The target is the transcription antitermination protein NusB from Candidatus Hepatoplasma crinochetorum.

Target sequence: MNAKFDYSDRKKMIYFFYKQFLLEQIEEKMIEDLHQNFSEYHFSEQEEKEVLKIINNFSELKLKIKKVLPSDWKWERINNLEKSILIYTAAEMIIFKQKKAIAIDNAIKYAKKYCDLKTYRLLNLILDKIEI

Starting nanobody, numbered sequentially along the chain: QVQLVESGGGLVQAGGSLRLSCAASGSSGRIYKMGWYRQAPGKQRDFLAVILSDGFAQYADSVKGRFTISRDNAKNTAYLQMNSLKVEDTAVYYCAAKFSGGGGTVYWGQGTQVTVSS

The two are predicted to dock like this:
Amino acid sequence: MNAKFDYSDRKKMIYFFYKQFLLEQIEEKMIEDLHQNFSEYHFSEQEEKEVLKIINNFSELKLKIKKVLPSDWKWERINNLEKSILIYTAAEMIIFKQKKAIAIDNAIKYAKKYCDLKTYRLLNLILDKIEI
Amino acid sequence: QVQLVESGGGLVQAGGSLRLSCAASGSSGRIYKMGWYRQAPGKQRDFLAVILSDGFAQYADSVKGRFTISRDNAKNTAYLQMNSLKVEDTAVYYCAAKFSGGGGTVYWGQGTQVTVSS
């Protein structure tokens, strides 16, 4: 069973990137925030390494998501929580090599619990199309 | 019983330099990360610099170019070289460390006063 995923771990990662989108931080500022406020995030050593890998690949991840948006959607239309879920889930698939179906299922479960009704459908549509 | 002890603080004229040291003791584990922070009266503690066990360093914008962090892994010691000091750098300076097996726990030193006079 590959269900090593912990909702508390995903929740921490999503929270971190949600904050970065809310504050409109560039990558250098994301790294600074990680160190300034690391008691806020409760990251283990492994989790900090994962966050840093995502930040270092942030532009690539964003580009891969933008390439598969529906034709009537703009990146700016996607709210900050949805952006955070997309970035983290794309990182799971592309950087950390999680099986696509598992990463998407976990993102949908998170969205059903914490987001508006339409969010999980949008996430599923986008994430299914991401090229690995 | 991990202890972090800062040293090297004191009074210095603006434009001068100081070198702070932070020695960690009482640990059998590898220190993953060591960092320097400061707190001026009435302000929150601010990040200055961090260094990982492989030597990767990151700095706050406010001190980039003036401050340099380094570490000696054999001695479990981090250093902060502070050049071109300004009155605004006056604060209590704190060392922090995280251990690889520590589950995210941060250990703090007691702090050392740095006072920069005009």

Nothing here has been assayed, and all structures and effects on binding are a model's predictions.

The first step, Gly104Tyr in the binder's CDR3, is predicted to leave the complex about as stable as before. The glycine only grazes target Phe43 and Ser44, while the tyrosine rests against target His42 and Phe43. The added aromatic contact brings no clear benefit, and the starting nanobody remains the working design.

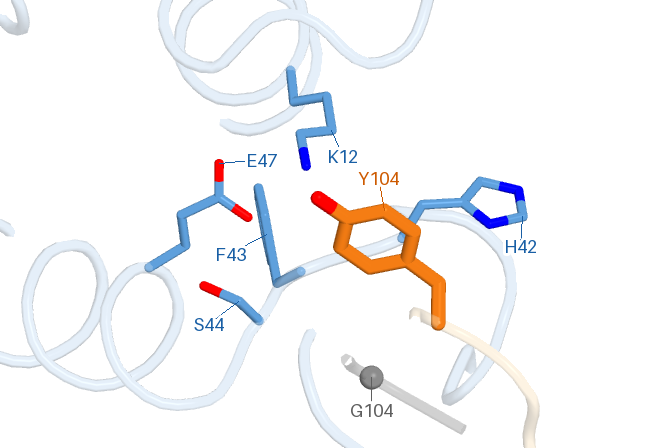
Gly104Tyr beside target His42, Phe43 and Ser44, with the old residue gray, the new one orange and the target's residues blue. Dashes in these pictures mark polar contacts in a single prediction; some don't hold up in repeat predictions, and the text doesn't count them.

Per the model, Lys33Leu, Gln58His and Ser100Tyr together probably lower affinity. In the working design, Lys33 in CDR1 hydrogen-bonds to target His35, touches Phe38 and forms a salt bridge with Glu48. Gln58 in CDR2 lies against target Ile31 and His35, and Ser100 in CDR3 hydrogen-bonds to target Glu45. Leucine cannot replace the lysine's polar bonds, but the variant has no reliable placement, and no single mutation can be blamed. All are dropped.

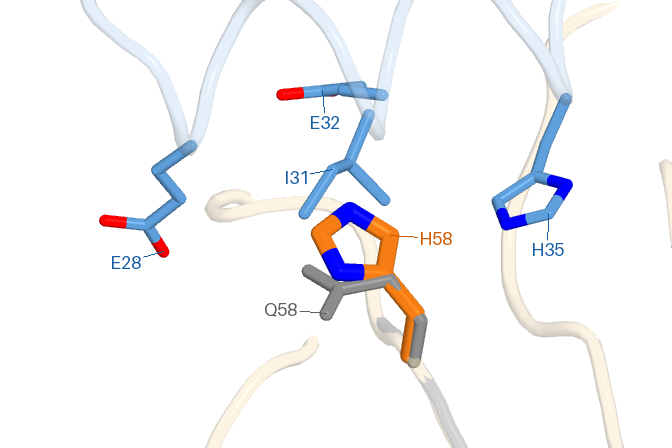
Gln58His laid onto the earlier pose, near target Glu28, Ile31, Glu32 and His35.

Lys98Ile, in CDR3, is a predicted gain for binding. The isoleucine keeps the contact with target Phe38 and gives up a salt bridge to Glu48, which suggests that a nonpolar neighbor for the ring matters more here than charge. Binder Lys33 trades its hydrogen bond to target His35 for one to the Phe38 backbone, and binder Ser53 gains one to target Glu45. Ile98 enters the working design.

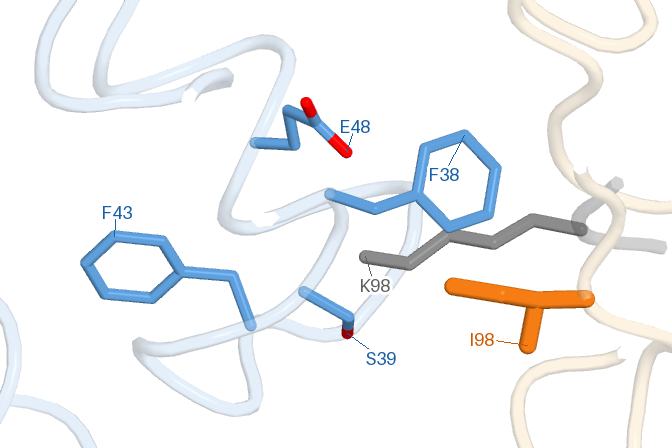
Lys98Ile with target Phe38, Ser39, Phe43 and Glu48.

According to the prediction, the Gly35Phe variant binds worse than the working design. Gly35, in CDR1, sits just within reach of target Phe38, whereas the phenylalanine meets target His35 in a shifted pose. Binder Lys33 and Tyr37 both lose hold of Phe38, so the new ring may crowd it out. The glycine stays.

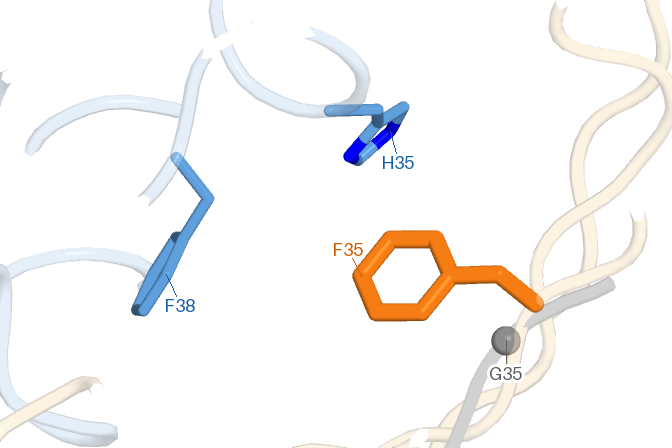
Gly35Phe with target His35 and Phe38.

Gly35Ala, Ala97Arg and Ile98Leu together appear to have little effect on modelled binding. Binder residues 35 and 97 lose their faint contact with target Phe38, while Leu98 still touches it. The pose shifts, with binder Tyr37 leaving Phe38 and binder Ser100 reaching target Ser44. Gains and losses may cancel, and the working design is unchanged.

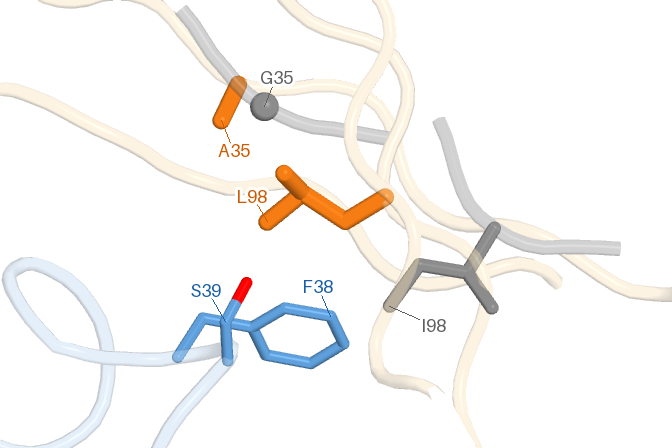
Ile98Leu and Gly35Ala with target Phe38 and Ser39.

Gly104Tyr, now tried alongside Ile98, stabilizes the computed complex. The glycine has no lasting target contact in this background, and the tyrosine only brushes target Ser44, too little to explain the result. The benefit may be indirect, since binder Leu52 and the Ser53 backbone both gain contact with target Glu45. Tyr104 is kept, and the contrast with the first step shows that a mutation's value can depend on the surrounding sequence.

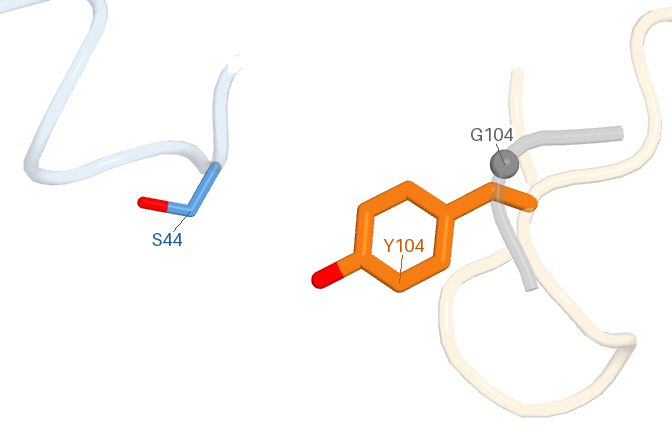
Gly104Tyr beside target Ser44.

Per the model, Phe56Arg in CDR2, with Phe99Met and Gly102Arg in CDR3, probably boosts affinity greatly. Phe56 lies against target Lys49 and Leu52, contacts that the arginine gives up. Residue 99 stays clear of the target either way, and Arg102 lightly reaches target Ser44 and Gln46, which the glycine does not.

The pose shifts: binder Tyr32 leaves target Phe43 and Ser44 and settles against Glu48, while binder Lys33 and Tyr37 hydrogen-bond to the backbones of target Leu34 and Gln36, respectively. Added positive charge may suit this glutamate-rich surface, though neither arginine forms a salt bridge. The gain belongs to the set, which is carried forward whole.

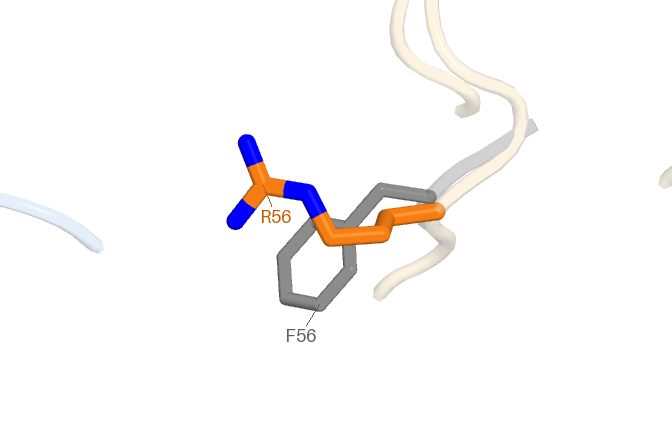
Phe56Arg, with the old binder laid onto the new pose and no target residue close enough to draw.

Gly35Lys, Val50Ile and Gly103Phe together are a large predicted loss for binding. Beforehand, Gly35 skims target Phe38, Val50 in CDR2 sits against target His35 and Phe38, and Gly103 in CDR3 skims target Ser44 and Glu45. Each replacement is larger, so crowding is plausible, but the model cannot place the variant with confidence. None is kept.

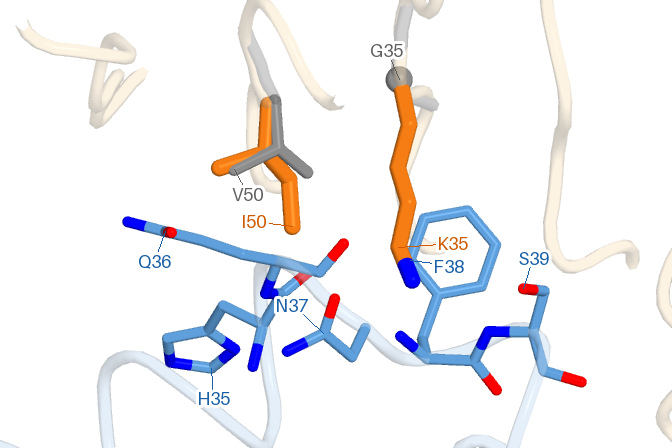
Val50Ile and Gly35Lys laid onto the earlier pose, beside the target stretch from His35 to Ser39.

According to the prediction, the Gly101Ser variant binds less well than the working design. The backbone of this CDR3 glycine hydrogen-bonds to target Glu45, while the serine makes no steady contact. Glycine can adopt backbone angles that other residues resist, and the bond may depend on that freedom. Gly101 stays.

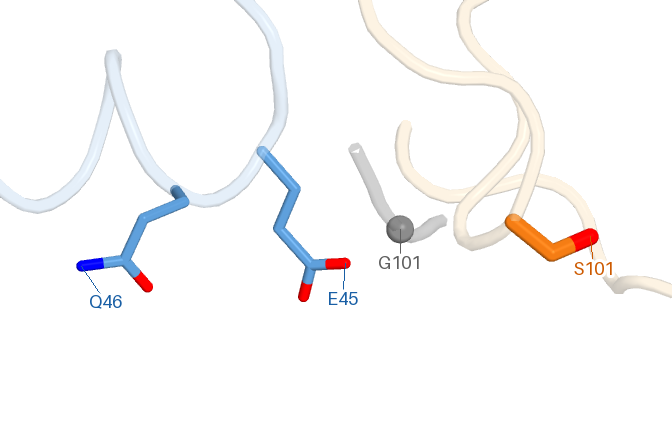
Gly101Ser near target Glu45 and Gln46.

Ala96Leu, at the base of CDR3, appears to impair modelled binding severely. The alanine's methyl group lies against target Phe38, whereas the leucine meets target His35 in a different pose. There is probably room for only a small side chain next to the ring, and the alanine is retained.

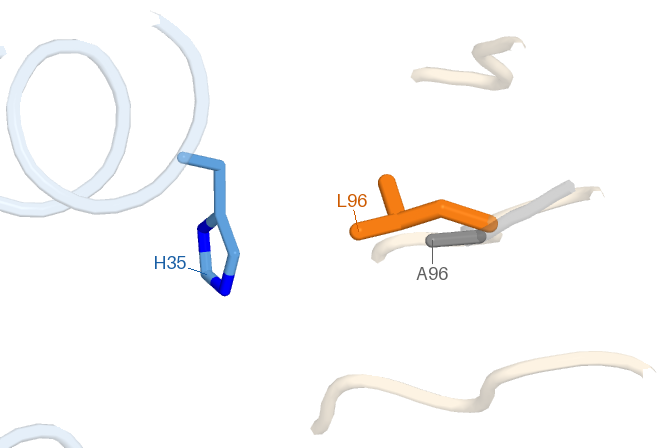
Ala96Leu with target His35, the old binder laid onto the new pose.

The combination of Gly35Glu, Val50Ile and Gly101Pro strongly destabilizes the predicted complex. No dependable pose emerges to show the new contacts. The first two mutations add bulk beside target Phe38, and proline lacks the backbone NH that Gly101 can offer target Glu45. Any of these could contribute, and the set is discarded.

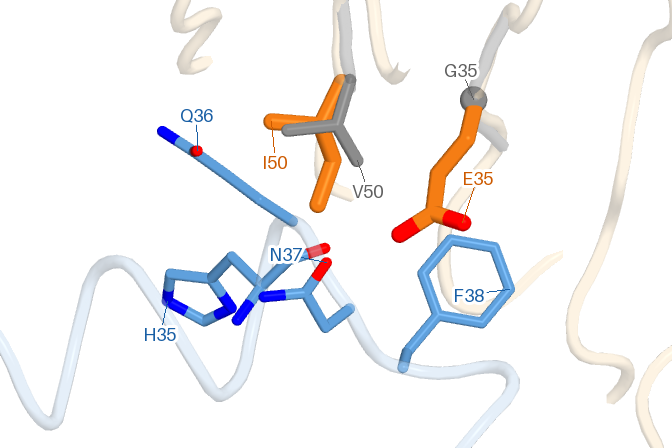
Val50Ile and Gly35Glu laid onto the earlier pose, near target His35, Gln36, Asn37 and Phe38.

Per the model, Ser100Arg probably lowers affinity sharply. The serine sits at the edge of target Glu45, but the arginine pairs with target Glu28 in a different binding arrangement. The long side chain may not fit the original one, and the new salt bridge evidently does not compensate. Ser100 stays.

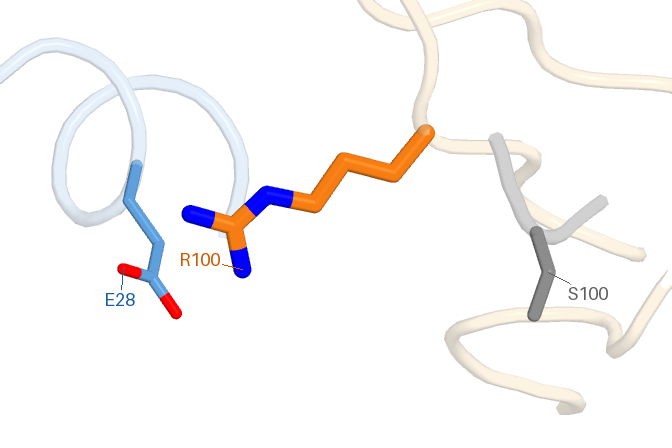
Ser100Arg with target Glu28, the old binder laid onto the new pose.

Leu52Ile, in CDR2, is roughly binding-neutral in the model. Both isomers lie against target His35, which seems to accept either shape. Binder Tyr32 gains a hydrogen bond to target Glu48, and binder Lys33 switches from the side chain of target His35 to the backbones of His35 and Asn37. Binder Gln58 loses its bond to target Gln36. The working design keeps the leucine.

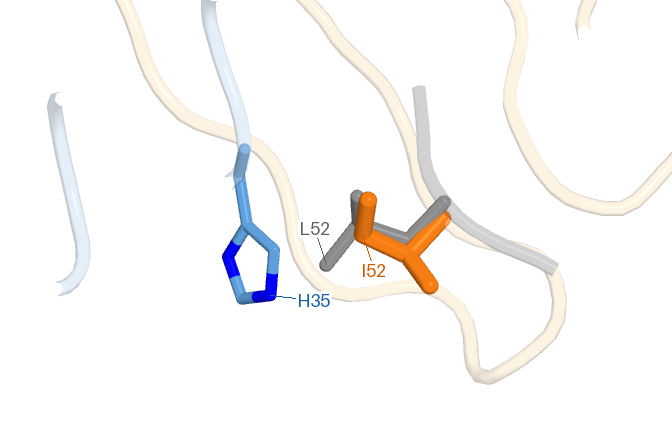
Leu52Ile beside target His35.

According to the prediction, the Gln58Ser variant binds better than the working design. The glutamine touches target His35 and hydrogen-bonds to Gln36, and the serine keeps just the hydrogen bond. Binder Tyr32 and Lys33 gain the same bonds as in the previous step, while binder Val106 leaves target Phe38 and Ser39. The advantage may lie in gaining those bonds while still holding Gln36 with a shorter, less mobile side chain. Ser58 is adopted.

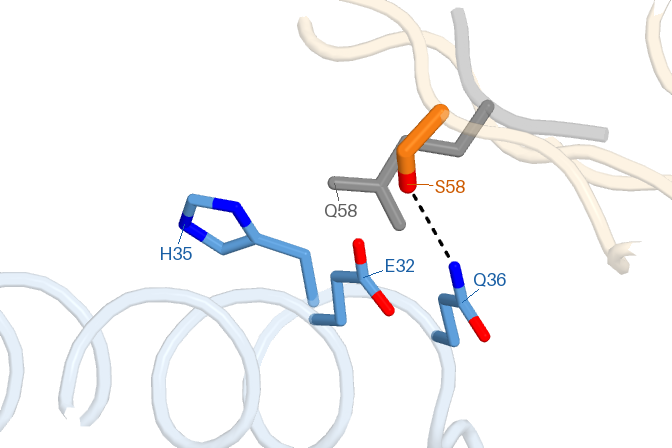
Gln58Ser with target Glu32, His35 and Gln36.

Gly35Ser appears to impair predicted binding greatly. The glycine lies just beside target Phe38, and the serine variant cannot be confidently positioned. Size alone is a doubtful explanation, since alanine is tolerated in an earlier combination, but a hydroxyl may be poorly accommodated next to the ring. The glycine stays.

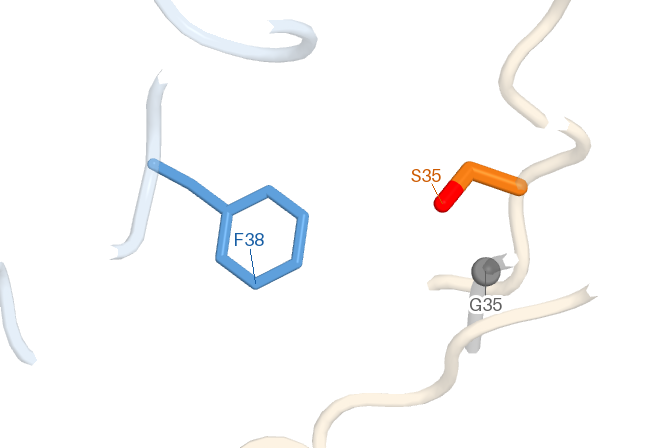
Gly35Ser beside target Phe38.

The best design carries Phe56Arg, Gln58Ser, Lys98Ile, Phe99Met, Gly102Arg and Tyr in place of Gly104. It is predicted to bind far better than the starting nanobody, with a confidently modelled interface.

Final sequence: QVQLVESGGGLVQAGGSLRLSCAASGSSGRIYKMGWYRQAPGKQRDFLAVILSDGRASYADSVKGRFTISRDNAKNTAYLQMNSLKVEDTAVYYCAAIMSGRGYTVYWGQGTQVTVSS

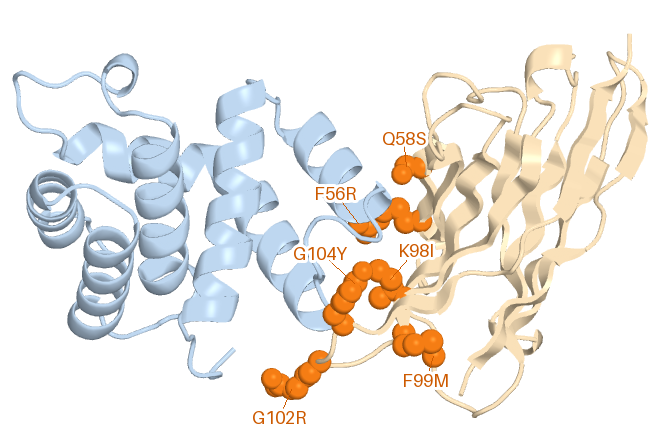
The final complex, with the target pale blue, the binder pale orange and the side chains that differ from the start as orange spheres.

The predictions favor a binder that surrounds target Phe38 with closely fitted, largely nonpolar surfaces, supplied here by Tyr37, Val50, Ala96, Ile98 and the stem of Lys33. The charged tip of Lys33 pairs with target Glu48 and bonds to the target backbone at Leu34, His35 and Asn37, while binder Tyr32 also hydrogen-bonds to Glu48. Target His35 takes aliphatic contact from binder Val50 and Leu52, with isoleucine tolerated at 52. Target Gln36 takes hydrogen bonds from a short polar residue at 58, from Tyr37 and from the Tyr59 backbone.

In CDR3, the model favors small residues, Ser100 and Gly101, facing target Glu45. Binder Arg102 reaches target Ser44 and Gln46, and Tyr104 covers target His42 and Phe43 while bonding to the Phe38 backbone. Arg56, Met99 and Arg102 are supported only as a group. The predictions argue against bulky or polar replacements for binder Gly35, a larger side chain at 96, the loss of Gly101, and arginine at 100. Even on this acidic surface, a salt bridge seems to count for less than the fit around target Phe38.